# Designing a minibinder for a YdhG-like protein

The target is a YdhG-like domain-containing protein from Bacteroidota.

Target sequence: MNKFQPVDFQDLDDLFAFLPEHELKIVEALRGLVYECIPQVKEKLSYNVPFFRLRKTVCFIWPGAVPWGGTFEGVQFGFTHGHLLTDETGYLDAGKRKYVRTKTFKSLKEIDFDQLRILLFEAAEIDAQKR

Starting binder sequence: NRKKEREEMNEYLKELIPIYEAETKALNIPELKKEEAKQLDKVADLQGKADKFLAHPELKDDPEAKAISSEMKPVVLHVLIIMEEIEKKSQ

Folding the sequences together gives this model.
Amino acid sequence: MNKFQPVDFQDLDDLFAFLPEHELKIVEALRGLVYECIPQVKEKLSYNVPFFRLRKTVCFIWPGAVPWGGTFEGVQFGFTHGHLLTDETGYLDAGKRKYVRTKTFKSLKEIDFDQLRILLFEAAEIDAQKR
Amino acid sequence: NRKKEREEMNEYLKELIPIYEAETKALNIPELKKEEAKQLDKVADLQGKADKFLAHPELKDDPEAKAISSEMKPVVLHVLIIMEEIEKKSQ
Repeated sequence: MNKFQPVDFQDLDDLFAFLPEHELKIVEALRGLVYECIPQVKEKLSYNVPFFRLRKTVCFIWPGAVPWGGTFEGVQFGFTHGHLLTDETGYLDAGKRKYVRTKTFKSLKEIDFDQLRILLFEAAEIDAQKR
Repeated sequence: NRKKEREEMNEYLKELIPIYEAETKALNIPELKKEEAKQLDKVADLQGKADKFLAHPELKDDPEAKAISSEMKPVVLHVLIIMEEIEKKSQ
């Protein structure tokens, strides 16, 4: 196991080739869900991980294999303005953050797709509210 | 420039590895879990400070964002080494 692995991905293909298979499957499922909910979203690597933007950033996917994010196992899904989400069930975690809300998945089985779909639709609506 | 800064950080992190390894090797599993919790709390603190920059990834070169990243890297390395030693000692 490489305790530190300097990475500088040029595009999504670089990232996908780097990821272990079990994380790649989770990443692909989460990416698919984002595009299902927000087909017009623009995807760009930031911090070597996928960020998804409409007017502002909406969400990101941070695989644990990509260093320095503080996700040690699994794949983290984050809402950059998660503090604005209703999240009635408390599905997302705040940690010590004011704005970002996240959930980390160690397997496909852990993903509540219906819950994330609701949150993604709300996040897109919130992004659209501003001029 | 940015490449040189990355290389200097990578060399610094390499120097920390034997230090963290020596420290963790000297600890038993309960002590390692206590240290892991301490370092994870530092990760959470730094994530709190990084919070606003995740919404604005175009600001990744802001001096505050860079300082947080520089502080985060040795802490994450420390956690990884603790986790590895817990695994070894649990065999």

All structures and binding outcomes here are computer predictions, not measurements.

## Mutant 1: F53M

Compared with the template (the best design so far, here the starting binder), is F53M predicted to bind the target better?

No, predicted binding declines sharply. Binder F53, in helix 2, hydrogen-bonds to target Y47 through its backbone, whereas the mutant cannot be placed reliably on the target. Methionine has the same backbone, so that bond does not explain the loss. The ring may help hold this part of the binder in shape.

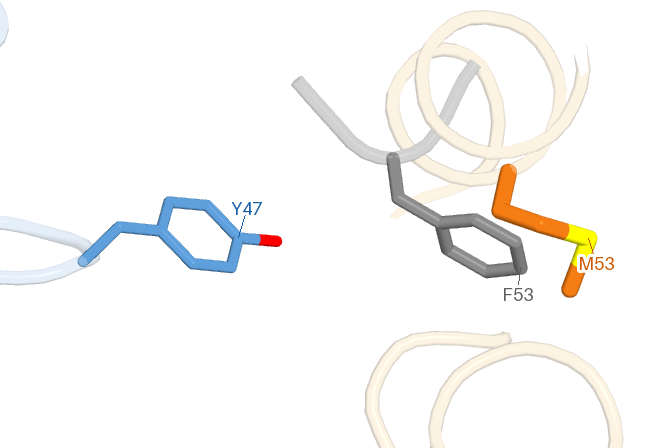
F53M laid onto the template's pose near target Y47, with the old side chain gray, the new one orange and the target blue. Here and below, any dashes link polar atoms that lie close in one sampled model; the text follows the consensus of the predictions, so the two can differ.

## Mutant 2: K14W/D51R

What would you expect K14W/D51R to do to binding strength, if anything?

Probably weaken it greatly. Binder K14, in helix 1, has no lasting contact with the target. Binder D51, in helix 2, nestles against target R97, K98 and Y99 and hydrogen-bonds to the backbone of K98, Y99 and V100. No dependable complex emerges for the mutant. Arginine is the likelier culprit, since it cannot accept those bonds and brings positive charge to a basic loop, but neither replacement is tested alone.

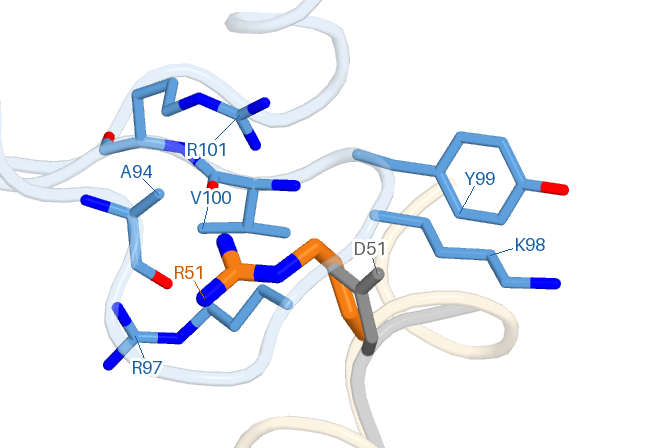
D51R laid onto the template's pose, beside target R97, K98, Y99 and V100.

## Mutant 3: L54S

Can L54S be regarded as beneficial for engaging the target?

No, it is predicted to be highly detrimental. Binder L54, in helix 2, lies against target Y47, F60 and V100, while the small, polar serine keeps no steady hold. The binder shifts, its L13 leaves target W68, and its D41 loses a salt bridge to target K96. This hydrophobic patch appears to need a sizeable nonpolar anchor.

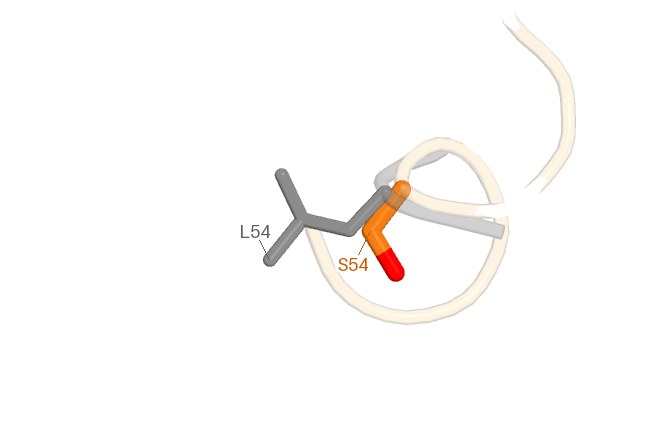
L54S, with the template laid onto the mutant's pose.

## Mutant 4: D51E

Does D51E improve predicted binding over the template?

No, predicted binding is on a par. Glutamate keeps the hydrogen bonds to the backbone of target K98, Y99 and V100 and adds packing against V100. Nearby, binder L54 gains target F51, while binder K52 and P57 lose some packing. The carboxylate seems to be what matters, with room for either chain length.

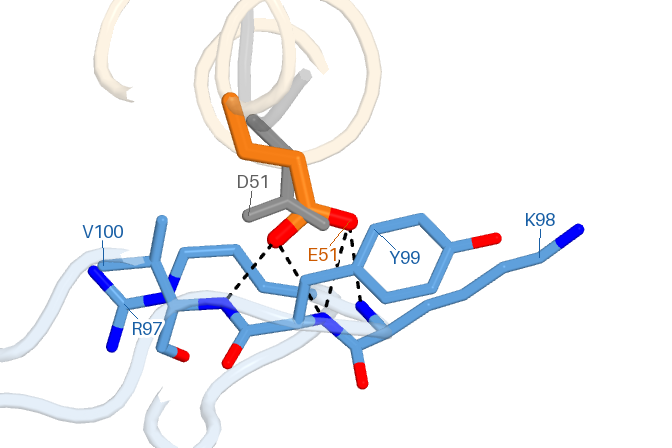
D51E beside target R97, K98, Y99 and V100.

## Mutant 5: V43M/K73E

How would you expect V43M/K73E to affect binding?

It probably weakens it. At binder position 43, in helix 2, methionine keeps valine's contact with target F72 and adds G70. At position 73, in helix 3, glutamate rests against target W68 as lysine does. However, binder L40 loses target F72, and binder P57 loses target F51 and T57. Methionine may crowd its neighbor, or an acid may suit the tryptophan face poorly; the two effects cannot be separated.

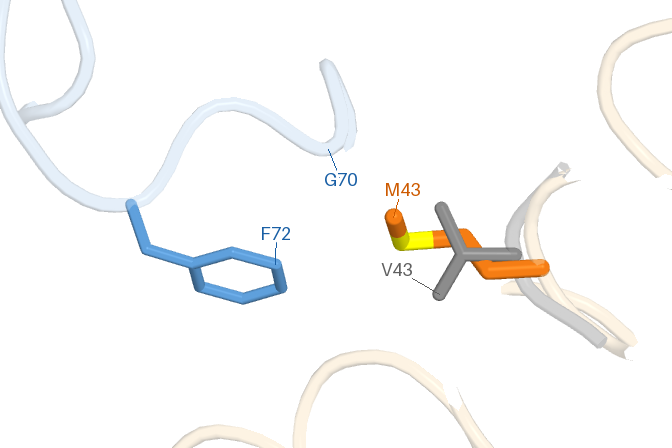
V43M beside target G70 and F72.

## Mutant 6: D41E

Is D41E beneficial for engagement of the target?

Yes, it is predicted to be beneficial, and this mutant becomes the template. Either acid at this helix 2 position forms a salt bridge with target K96. Elsewhere, binder V76 and L80 gain target P67, while binder L13, F53 and P57 lose their contacts with target W68, Y47 and F51, respectively. The longer side chain may let the binder settle differently, though this mixed exchange does not clearly explain the gain.

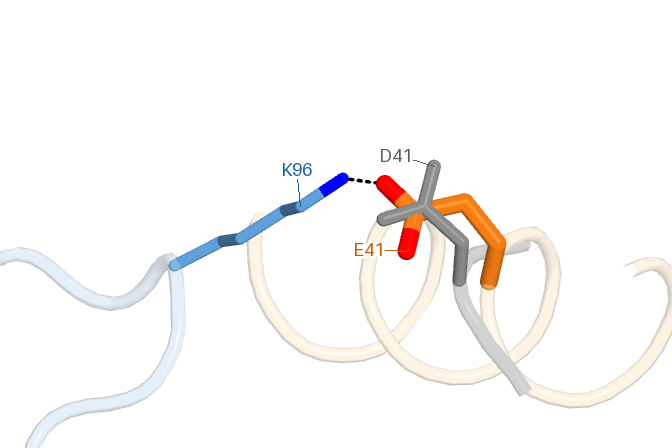
D41E beside target K96.

## Mutant 7: V43T/K60E

Set against the new template, is V43T/K60E predicted to bind better?

No, predicted binding declines. Threonine at binder position 43 only grazes target F72. In the binder's loop, K60 merely brushes target Y47, whereas E60 leans on it and hydrogen-bonds to its backbone. The contacts lost with D41E return, but binder L54 loses target V100 and binder L80 loses target P67. A polar group beside F72 may cost more than the new bond provides, although either replacement could be responsible.

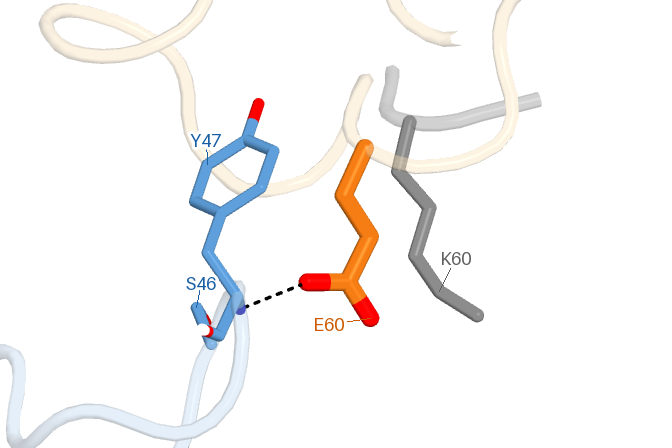
K60E beside target S46 and Y47.

## Mutant 8: L54M/K73F

What effect, if any, would you expect L54M/K73F to have on binding?

It probably strengthens it, and the template now carries D41E/L54M/K73F. Binder M54 keeps leucine's contacts with target Y47 and F60, gives up V100, and reaches F51 and W62. Binder F73 sits against target P6 and W68, as lysine does. Binder F53 also regains its backbone bond to target Y47, which binder P57 now touches. Flexible methionine plausibly fits the aromatic pocket better, and phenylalanine offers a broader nonpolar face, but neither can take sole credit.

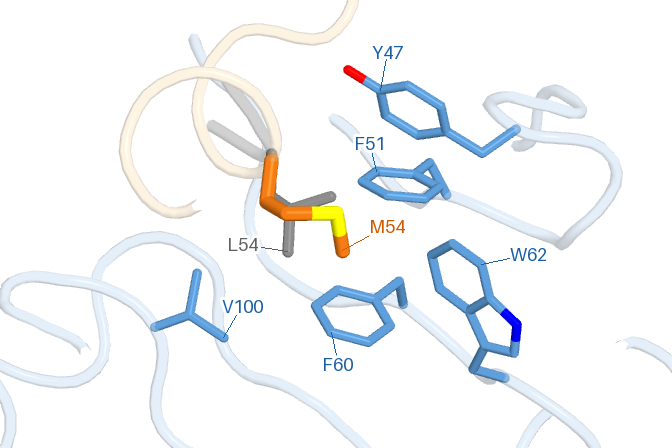
L54M among target Y47, F51, F60, W62 and V100.

## Mutant 9: I81V

Can I81V be considered helpful for engaging the target?

No, it is predicted to be inconsequential. Both isoleucine and valine at this helix 3 position touch target F4. The extra carbon of isoleucine apparently contributes little.

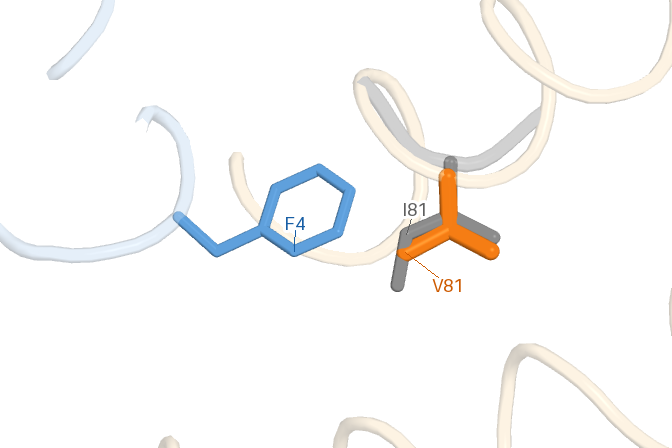
I81V beside target F4.

## Mutant 10: V43L/M54F

Does V43L/M54F have better predicted binding than the template?

No, predicted binding falls. Binder L43 meets target G70 and F72 just as valine does. Binder F54 retains target Y47 and W62 but loses F51 and F60, while binder K60 picks up target Y47. A rigid ring may be unable to follow the pocket as methionine can, though the leucine could contribute too.

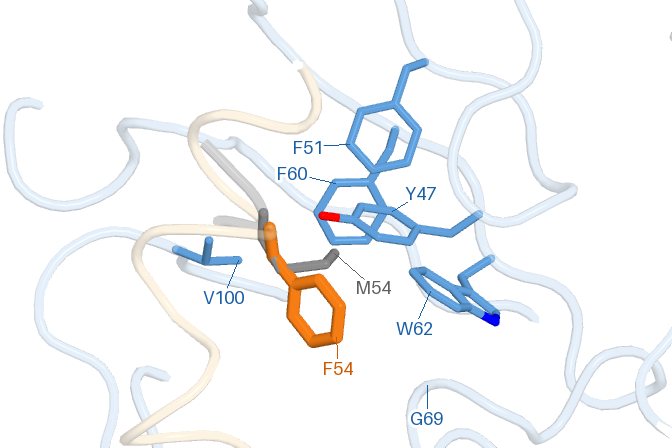
M54F among target Y47, F51, F60 and W62.

## Mutant 11: M83Y

What would you expect M83Y to do to the strength of binding?

Probably nothing. Tyrosine at this helix 3 position lies against target F72, as methionine does, and binder L13 regains target W68. Pairing one ring with another brings no evident advantage here, suggesting a tolerant position.

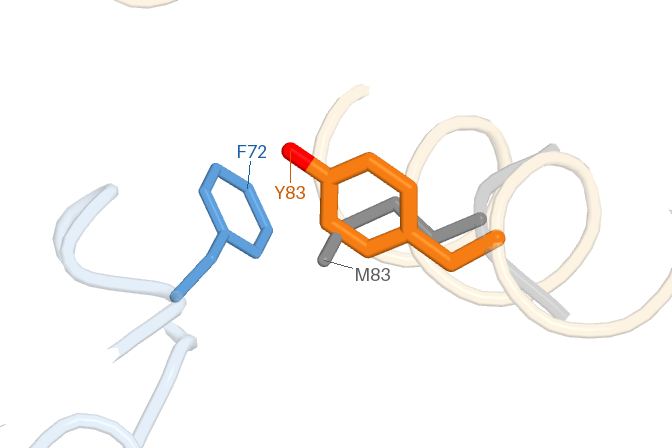
M83Y beside target F72.

## Mutant 12: L40W

Is L40W beneficial for target engagement?

No, it is predicted to be detrimental. Tryptophan at this helix 2 position keeps leucine's contact with target F72, but binder V43 loses its own. Binder K60 gains target Y47, evidently without making up the difference. The bulky indole may disturb the close fit of the binder's side chains around F72.

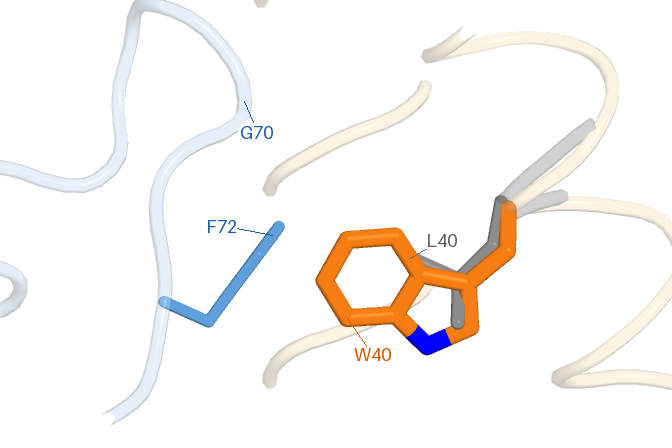
L40W beside target G70 and F72.

## Mutant 13: P57G

Relative to the template, is P57G predicted to improve binding?

No, predicted binding is about level. Binder P57, in the loop after helix 2, touches target S46, Y47, F51 and T57, and glycine holds none of them consistently. The backbone bonds from binder F53 to target Y47 and from binder A55 to target T57 also disappear. Despite its reach, this loop seems to add little.

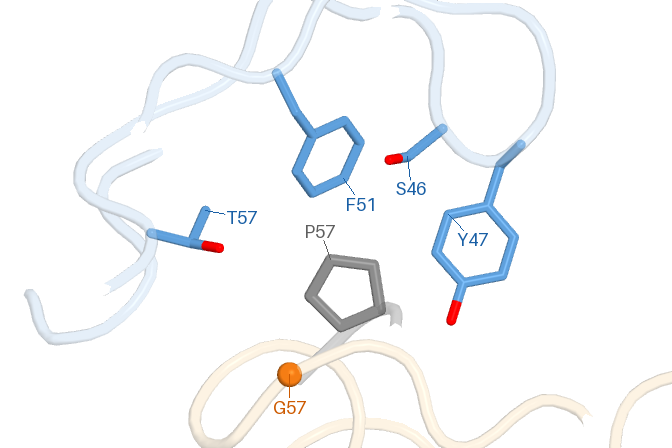
P57G near target S46, Y47, F51 and T57.

## Mutant 14: K52M

How would you expect binding to respond to K52M?

It probably weakens greatly. Binder K52, in helix 2, rests against target Y99, but the mutant has no trustworthy placement on the target. Lysine's charge may favor the aromatic ring or support the binder's own structure. Yet the D51E mutant loses this contact without penalty, so the contact alone does not explain so large a drop.

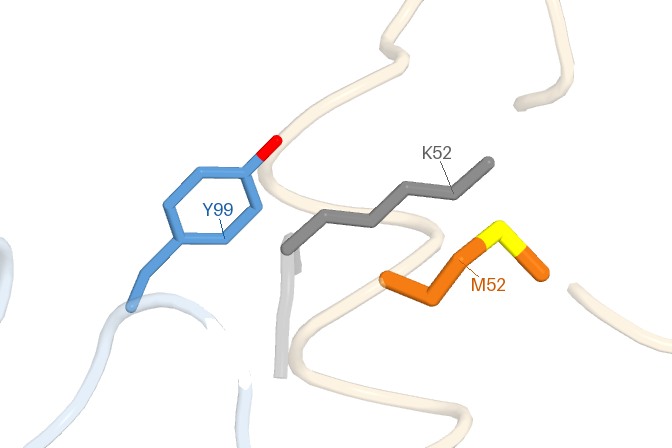
K52M laid onto the template's pose, beside target Y99.

## Mutant 15: V43I/P57R

Can V43I/P57R be regarded as an aid to engaging the target?

No, it is predicted to make little difference. Binder I43 keeps target F72 but not G70. Binder R57 trades proline's broad contact for packing and a hydrogen bond with target Y47 alone. Binder A55 switches its backbone bond from target T57 to H81 and meets Y99, while binder F53 loses its bond to target Y47 and binder M54 loses target W62. The gains and losses may simply cancel.

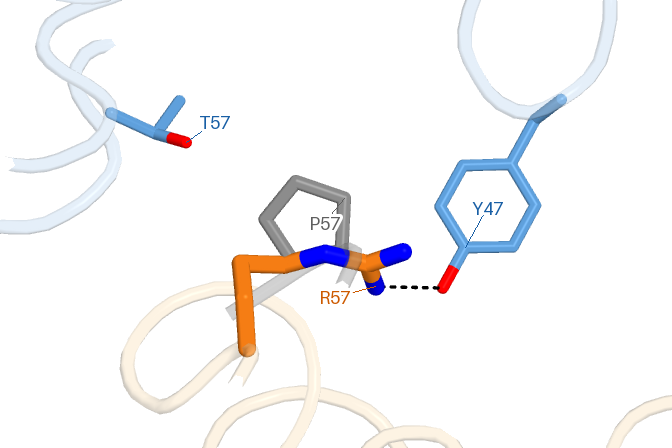
P57R near target Y47 and T57, with the template laid onto the mutant's pose.

## Mutant 16: L13F/P57A

Is L13F/P57A predicted to bind better than the template?

No, predicted binding declines. In helix 1, binder F13 keeps leucine's contact with target P6 and adds W68. Binder A57 has no persistent contact, binder F53 loses its backbone bond, and binder A55 again moves from target T57 to H81 and Y99. Since glycine and arginine are tolerated at position 57, suspicion falls on the bulkier F13, but it is not tested alone and its contacts show no obvious fault.

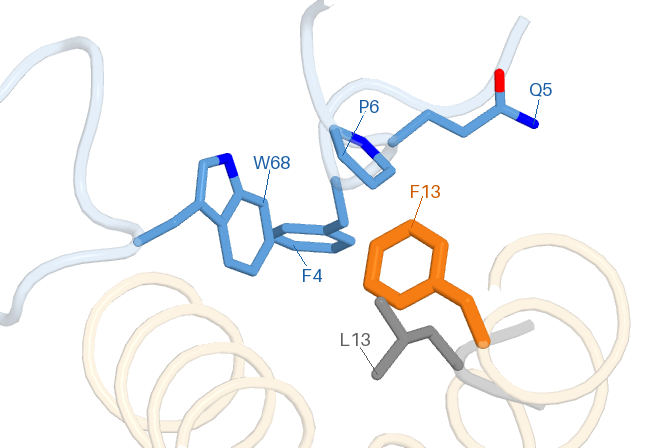
L13F beside target F4, Q5, P6 and W68.

## Mutant 17: E41K/M83Q

What would you expect E41K/M83Q to do to binding, if anything?

Probably nothing. Binder K41 gives up the salt bridge to target K96, and binder Q83 only skims target F72. Binder A44 also loses target K96, and binder F73 loses target P6. Neither the bridge nor close packing at position 83 appears essential, perhaps because binder D45 still pairs with K96 and other side chains still cover F72.

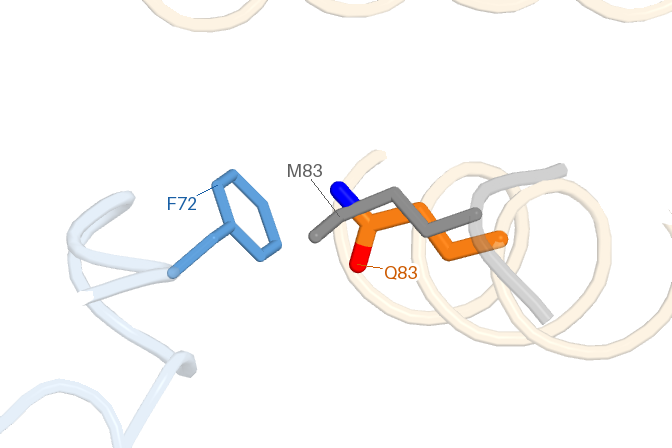
M83Q beside target F72.

## What this target wants from a binder

The best design overall is mutant 8, carrying D41E/L54M/K73F, and it is predicted to bind far better than the starting binder.

Final binder sequence: NRKKEREEMNEYLKELIPIYEAETKALNIPELKKEEAKQLEKVADLQGKADKFMAHPELKDDPEAKAISSEMFPVVLHVLIIMEEIEKKSQ

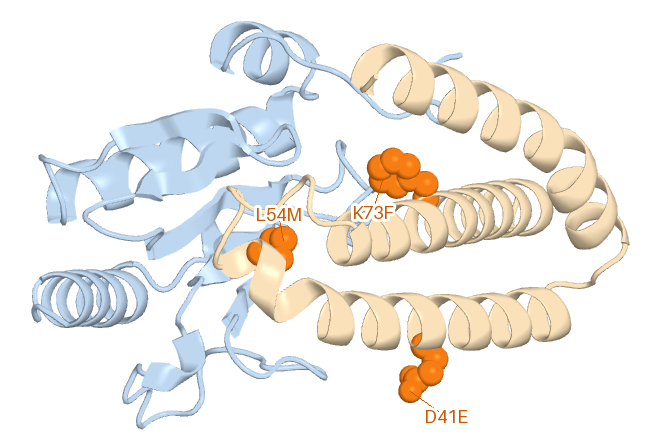
The whole final complex, with the target pale blue, the binder pale orange and the side chains that differ from the start as orange spheres.

The predictions favor an interface anchored by binder positions 51 to 54. Position 51 suits either acid, hydrogen-bonded to the backbone of target K98, Y99 and V100. K52 and F53 are best retained, although their contacts do not fully explain why. Position 54 calls for a sizeable aliphatic side chain among target Y47, F51, F60 and W62, with methionine in the best design.

A second hydrophobic patch surrounds target F72 and W68. Here the predictions favor leucine at binder position 40 and valine or perhaps isoleucine at 43, alongside F73, V76, V79 and L80. Glutamate is preferred to aspartate at 41, though its salt bridge to target K96 looks dispensable. Positions 57, 81 and 83 allow some freedom.

The predictions argue against methionine at 52 or 53, serine at 54 and tryptophan at 40. Arginine at 51, phenylalanine at 13 or 54, glutamate at 60 or 73, and methionine, threonine or leucine at 43 also warrant caution, though each is seen only alongside another replacement.